Interviewer: What surface does this antibody Fv cover on its target, a STAS domain-containing protein from Paraburkholderia?

Designer: A largely helical patch, with hydrophobic side chains in the middle, charged ones around the rim and a loop alongside. All the structures and outcomes we discuss are model predictions, not experimental measurements.

Interviewer: The target sequence is: MAHRDVLSTTLEHRGDALVVTLAGRLDSSVAEKFHQMLRDAIVPTVRRLVIDFNGLDYINSAGLRIVLMVGKQIHGAEGRVIFVGLHGIVEEVFGTCGFLIIFDTAPSLEAALGAP

The starting Fv is: VH: DVQLQESGPSLVKPSQTLSLTCSVTGDSITSRLRSWIRKFPGNRLEYMGYVLYSGFTLYNPSLKSRISITRDTSKNQYYLDLNSVTTEDTATYYCANGKQSYWGQGTLVTVSA VL: DIVLTQSPATLSVTPGNSVSLSCRASQSIEGILHWYQQKSHESPRLLIKATFMRASGIPSRFSGSGSGTDFTLSINSVETEDFGMYFCQQVNQGQFTFGGGTKLEIK

Modelled complex:
């Protein structure tokens, strides 16, 4: 039986930015659904993908692969990917896998939406 | 524009602590991952480590017993401390942002008796 | 630990010709390899991130490719401003490793 949803995802378009708010766990059981949701939301006018990790407590290799694939897609369209709210094990994993050299971070959603 | 500038001593004696400052203008140090890289004689580069806006640090395992990277957000500066230096630590030290698209000019630090 | 071996150590080229610079990893890495350029009297700058993603402002004549242990930086129609040092870098499992560099010089 599914207890609460493993991953909760909220999508919001703000101008040329797509804001993705995550809560829970991003693992193999939800990875493909998450990826499809992002593929559908990333329309040609999206120049900035902001992912808010404040509510995310866990990510595994399947989730990391999705973030990388979507990030490459946005970069191929000459857009930017910005991570907000990295903490705990998720922050450590992003650091050790090298994502923080590839993609931007910001201290807040406001900073991410105001950054060039 | 964003600028990073290293400052600190150019000469350090063996067994002492090497302490450097990176001053950042045109950007808040909390808006980016902040790193230190060094270049040895002979053009070999070594990534030393970084500090994130949250205070999280990650250090090169070869240095992690000796290295500390800290920051002062009120001064918009971040710092490198490298303990127990030897002549093998002689290098040009660079500060850089997380994407390493903005680097300081570099400062040569010589470790010698 | 992962070692990156760049070859050749020096590459002489006439402007207008194309070149490829090699970076070989001592064990397979998952496609997170970066390329940096350092011209004389300048700080290094990022050229290519994550194997093939050009950094902002980098001309399209620069491209990256590769996977596993073998990675390549290609420069189509080398210009005089391209001469200098080129370094690869990988990040894997908390290890940050640079290659020894390739010097690109005029023939």

Numbering runs sequentially along each chain. Round one is light-chain I32V, in CDR-L1, where the isoleucine rests against target F99. Is this variant predicted to be the better binder?

Designer: No, it is predicted to be comparable, so the starting design remains the running best. The valine leans on target I102 instead, and heavy-chain Y53 loses a hydrogen bond to the backbone of target L86. A slightly smaller hydrophobic residue apparently serves as well.

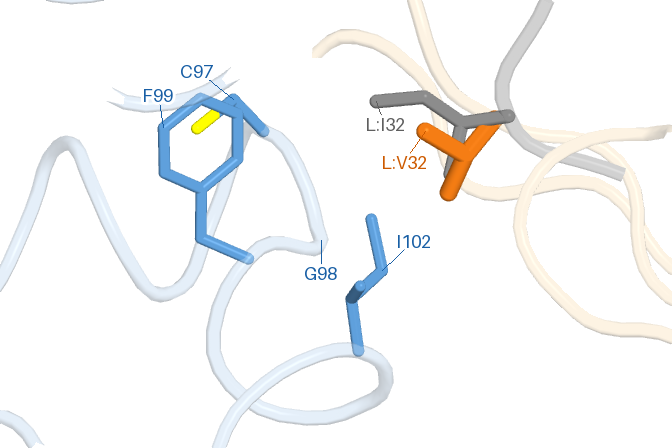
Light-chain I32V near target F99 and I102, with the old side chain gray, the new one orange and target residues blue. In every panel, a dashed line is a polar contact in that particular model; a bond that most other predictions lack is treated as absent in the text.

Interviewer: Round two combines heavy-chain R32Y and L58Y with light-chain M53N. The arginine grazes target D104, the leucine contacts target T96, and the methionine lies against target H75 and I102. Is this predicted to bind worse than the running best?

Designer: Yes, far worse. No reliable binding arrangement emerges, so there are no new contacts to read. Replacing methionine with a short polar residue may cost hydrophobic contact, but any of the three mutations could be responsible.

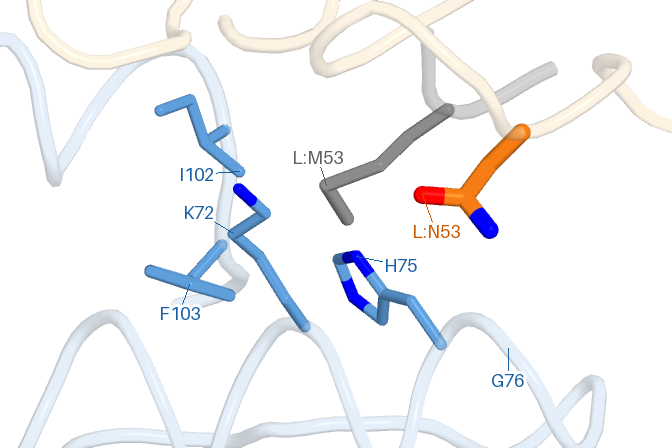
Light-chain M53N, with target K72, H75 and I102.

Interviewer: Round three brings heavy-chain S31D and K99R with light-chain A50G. The serine skims the target's T105 to P107, the lysine in CDR-H3 forms a salt bridge with target D104, and the alanine sits against target I102. Is that likely to harm binding?

Designer: No, it is likely neutral, and the set is not kept. Arginine preserves the positive charge and the salt bridge, while aspartate remains peripheral. Glycine hardly reaches target I102, and heavy-chain Y53 loses some contacts. Small gains and losses may cancel.

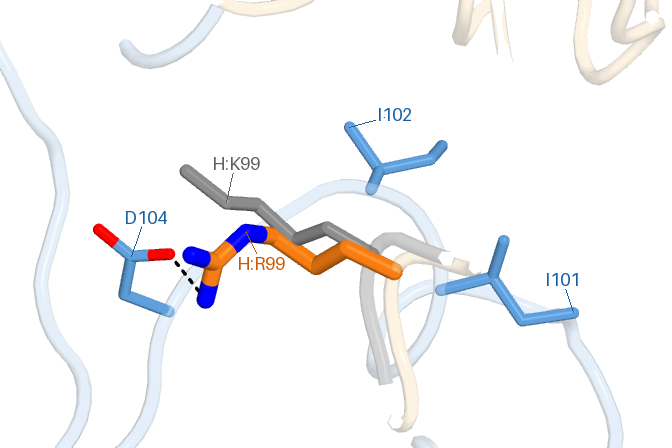
Heavy-chain K99R, with target I101, I102 and D104.

Interviewer: Round four is light-chain M53R alone, replacing the CDR-L2 methionine on target H75 and I102. Could it strengthen binding?

Designer: No, it likely weakens binding, and the complex can't be placed with confidence. My inference is that this spot prefers an uncharged, hydrophobic side chain. Arginine would also bring positive charge near target K72.

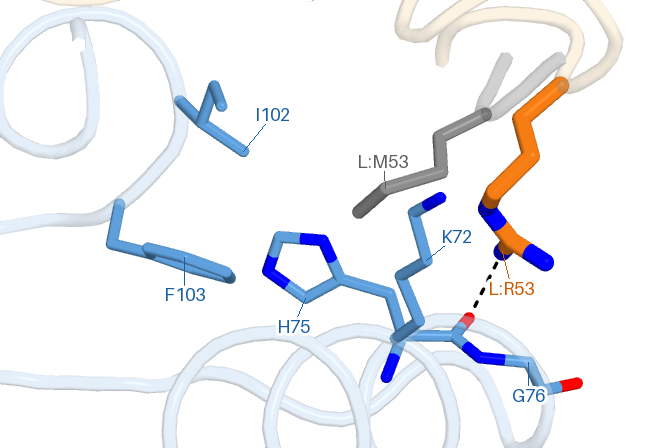
Light-chain M53R, with target K72, H75 and I102.

Interviewer: In round five, light-chain F96G removes a CDR-L3 ring that presses on target I101. Would the complex be more or less stable?

Designer: Less stable, by the prediction, and again the binder has no dependable position. Glycine has no side chain to cover the isoleucine, so it probably leaves a gap in the hydrophobic center.

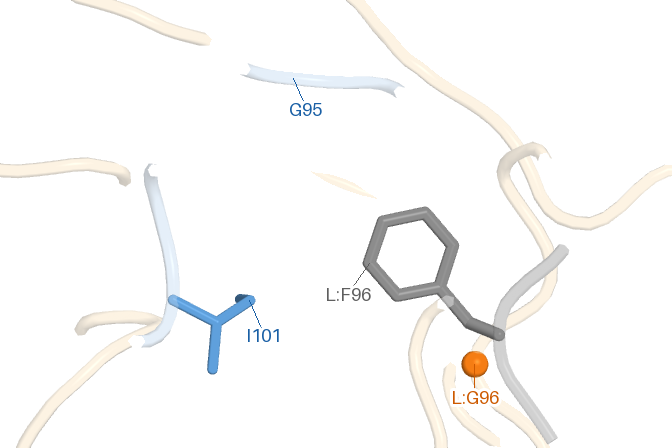
Light-chain F96G, with target G95 and I101.

Interviewer: Round six is light-chain F52K, in CDR-L2, where the phenylalanine lies along target K72. Is this predicted to be the better binder?

Designer: No, it is predicted to be worse. The modelled arrangement is too uncertain to show contacts, but two neighboring lysines would plausibly repel each other.

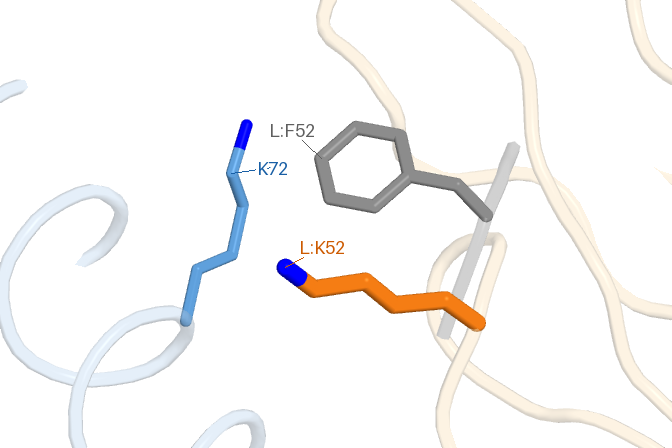
Light-chain F52K beside target K72.

Interviewer: Round seven is heavy-chain S54N, in CDR-H2. The serine hydrogen-bonds to target E91. Is the variant expected to bind worse than the running best?

Designer: No, about equally, so we still have the starting design. Asparagine makes the bond to target E91 too, though heavy-chain Y53 slips off target T105. Either small hydrogen-bond donor seems to suit the glutamate.

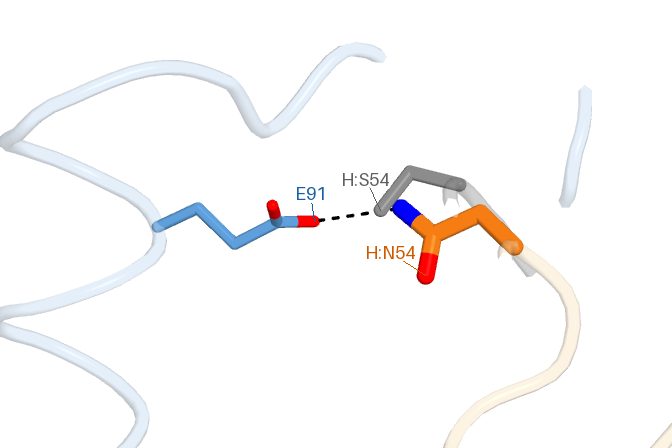
Heavy-chain S54N beside target E91.

Interviewer: Round eight is heavy-chain L33M, in CDR-H1, where the leucine meets target L100. Is that likely to be harmful?

Designer: No, it is predicted to be a large improvement, and it becomes the running best. Methionine still contacts target L100, but its neighbors shift. Heavy-chain Y50 now rests on target G95 and hydrogen-bonds to the backbone of target T96, and the heavy-chain S31 backbone bonds to target T105. Heavy-chain Y53 gives up its bonds to target G85 and L86 and its contact with A106. The flexible, unbranched methionine may let the heavy chain settle more closely onto the helix.

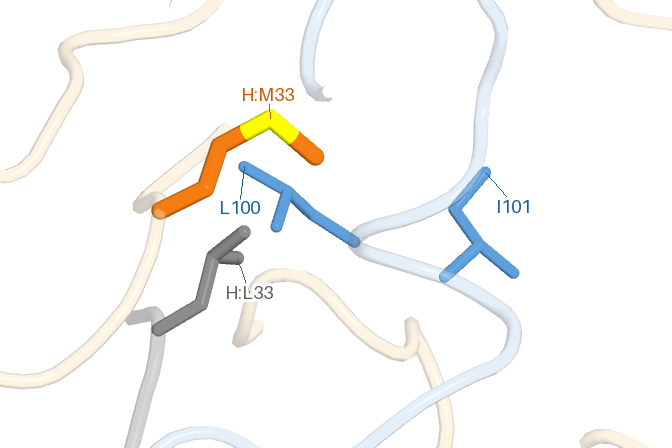
Heavy-chain L33M, with target L100 and I101.

Interviewer: Round nine adds light-chain F52D. In the running best, that phenylalanine only brushes target K72. Could aspartate boost binding?

Designer: Yes, it likely does, and it is carried forward. It forms a salt bridge with target K72, and the light-chain A50 backbone gains a hydrogen bond to the same lysine, although heavy-chain K99 loses contact with target I101. Since lysine here fared worse and aspartate better, complementary charge is the likely explanation.

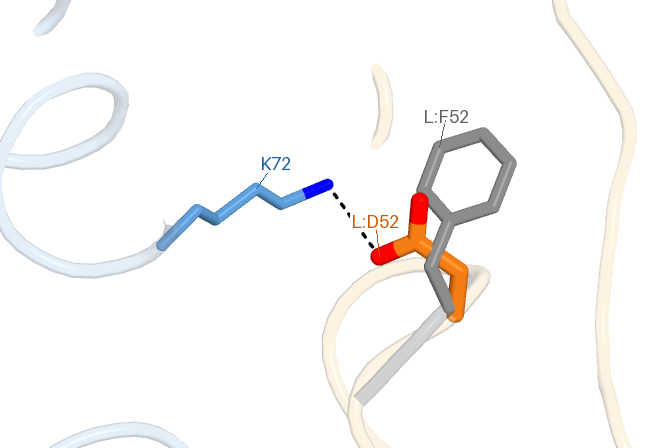
Light-chain F52D beside target K72.

Interviewer: Round ten combines heavy-chain G98V with light-chain V91T and F96W. The glycine is just within reach of target L100 and I101, the valine contacts target C97 and G98, and the phenylalanine covers target I101. More stable or less?

Designer: More stable in the prediction, so all three join the running best. Tryptophan spreads across target T96, G98 and I101 and hydrogen-bonds to the T96 backbone. The new valine and threonine touch only lightly. Heavy-chain Y50 gains a bond to the target G95 backbone, and heavy-chain K99 reaches target I101 and F103. Meanwhile, heavy-chain M33 leaves target L100, and light-chain G94 loses its backbone bond to target T96. A larger ring with a hydrogen-bond donor looks well suited, but no variant separates its effect from the other two.

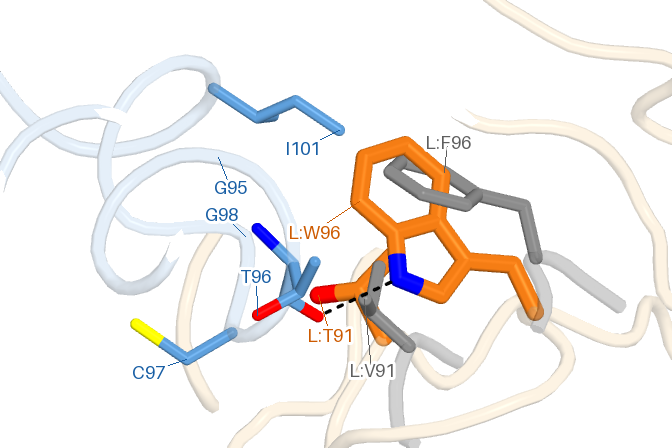
Light-chain F96W and V91T, with target T96, C97, G98 and I101.

Interviewer: Round eleven has heavy-chain Y53E and S54V with light-chain I32V. The tyrosine rests on and hydrogen-bonds to target T105, the serine bonds to target E91 through both side chain and backbone, and the isoleucine now contacts target I102. Is this a better binder in the model?

Designer: No, a worse one. The glutamate finds no lasting partner, heavy-chain V54 loses both bonds, and light-chain V32 makes only glancing contacts. Light-chain I32V was neutral on the starting design, so I suspect the lost heavy-chain hydrogen bonds, without being able to isolate them.

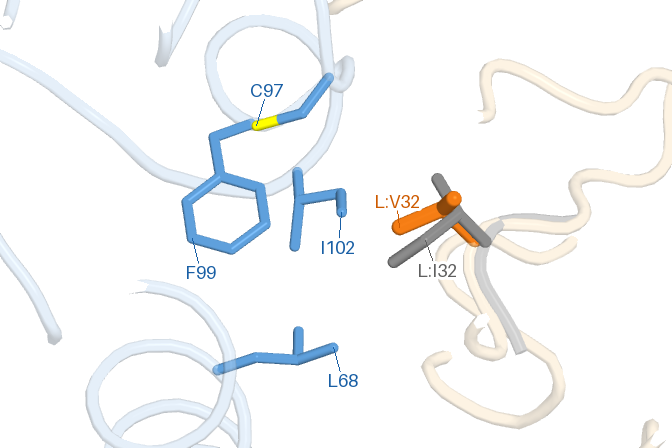
Light-chain I32V, with target L68, C97, F99 and I102.

Interviewer: Round twelve is heavy-chain F56V, in CDR-H2, where the ring lies against target E92. Is predicted binding worse than for the running best?

Designer: No, it is equivalent, and the mutation is not kept. Valine still reaches target E92. Heavy-chain L58 gains contact with target G95, while heavy-chain Y50 loses its bond to target T96. The aromatic ring itself seems dispensable.

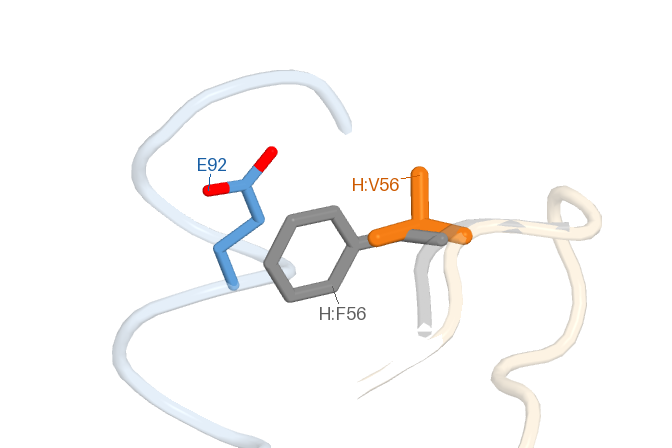
Heavy-chain F56V beside target E92.

Interviewer: Round thirteen joins heavy-chain F56K and L58Y with light-chain K49F. The heavy-chain residues contact target E92 and T96, respectively. The framework lysine lies on target I102 and hydrogen-bonds to its backbone. Is this likely to hurt binding?

Designer: Yes, it is likely very harmful. Yet heavy-chain K56 makes a salt bridge with target E92, heavy-chain Y58 stays on target T96, and light-chain F49 contacts target H75 and I102. Phenylalanine cannot make the lysine's hydrogen bond, however, and despite some gains elsewhere, contacts from heavy-chain S54 and K99 and light-chain I32 are lost. Heavy-chain L58Y also featured in round two, which makes it a suspect, though the contacts don't fully explain so large a drop.

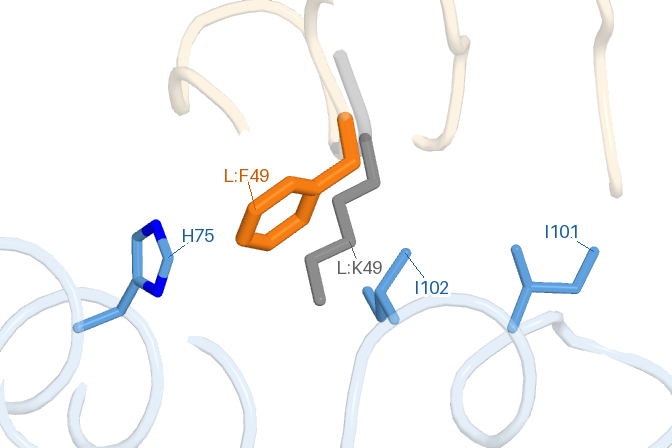
Light-chain K49F, with target H75, I101 and I102.

Interviewer: Round fourteen is heavy-chain S31E, in CDR-H1. The serine now has no consistent contact with the target. Could glutamate improve binding?

Designer: No, binding likely stays level, and the running best stands. Glutamate merely grazes target T105, so the position probably lies too far out for its charge to matter.

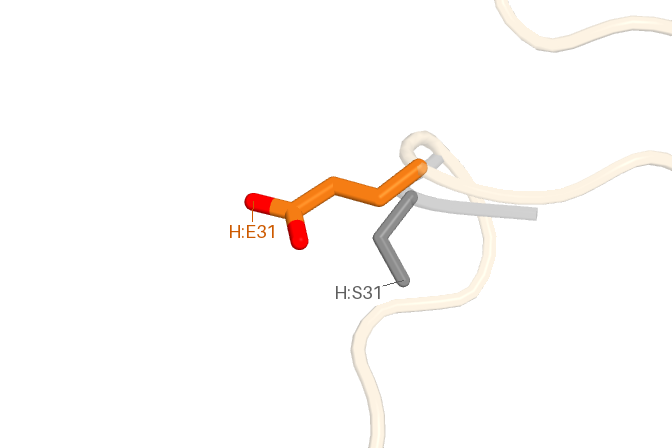
Heavy-chain S31E, with no target residue close enough to be drawn.

Interviewer: Round fifteen combines heavy-chain F56G and L58I with light-chain T91S. The phenylalanine contacts target E92, the leucine contacts target T96, and the threonine lightly touches target T96 to G98 and I101. Would the complex be more or less stable?

Designer: It is predicted to be less stable. Glycine loses hold of target E92, although isoleucine reaches both that residue and T96. Serine no longer touches target I101, and light-chain W96 stops packing against target T96 and G98. Trimming side chains probably loosens the fit, but the blame can't be divided.

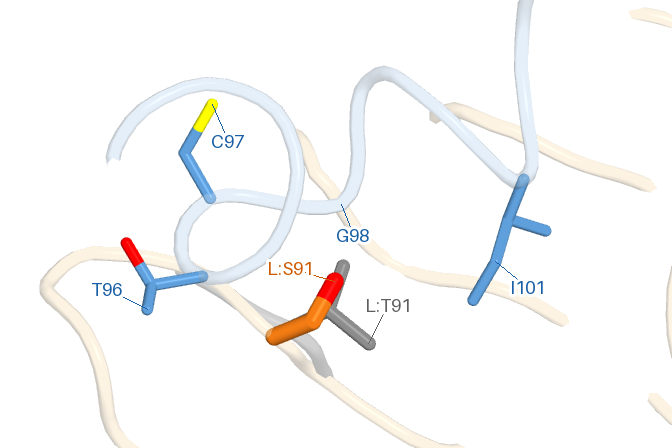
Light-chain T91S, with target T96, C97, G98 and I101.

Interviewer: Which design is best overall?

Designer: The one from round ten, carrying heavy-chain L33M and G98V and light-chain F52D, V91T and F96W. It is predicted to bind far better than the start, with a confidently modelled interface.

Its sequence is: VH: DVQLQESGPSLVKPSQTLSLTCSVTGDSITSRMRSWIRKFPGNRLEYMGYVLYSGFTLYNPSLKSRISITRDTSKNQYYLDLNSVTTEDTATYYCANVKQSYWGQGTLVTVSA VL: DIVLTQSPATLSVTPGNSVSLSCRASQSIEGILHWYQQKSHESPRLLIKATDMRASGIPSRFSGSGSGTDFTLSINSVETEDFGMYFCQQTNQGQWTFGGGTKLEIK

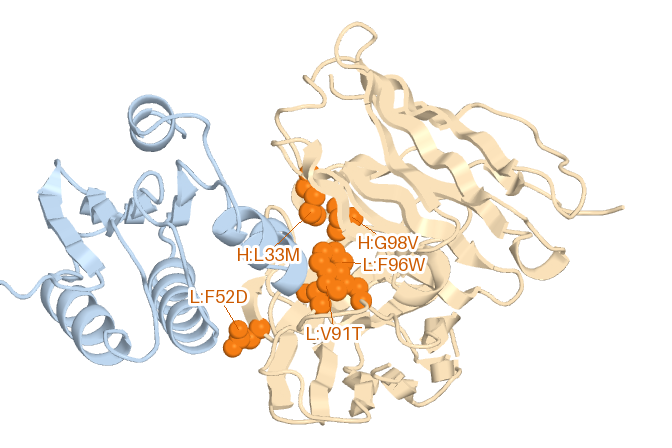
The whole final complex, with the target pale blue, the binder pale orange and side chains that differ from the start as orange spheres.

Interviewer: What does this target want from a binder?

Designer: The predictions favor hydrophobic cover over target I101 and I102: methionine at heavy-chain 33 and light-chain 53, and a large aromatic at light-chain 96. At the rim, they favor an acid at light-chain 52 facing target K72, and a base at heavy-chain 99 facing target D104. The favored design also has hydrogen-bond donors for the target backbone, with heavy-chain Y50 and light-chain W96 at G95 and T96, and light-chain K49 at I102. A small donor at heavy-chain 54 serves target E91, and heavy-chain Y53 holds target T105.

The predictions argue against positive charge at light-chain 52 or 53 and glycine at light-chain 96. More tentatively, since these come from combined mutations, they discourage tyrosine at heavy-chain 58, removing the heavy-chain 56 side chain, and giving up those hydrogen bonds.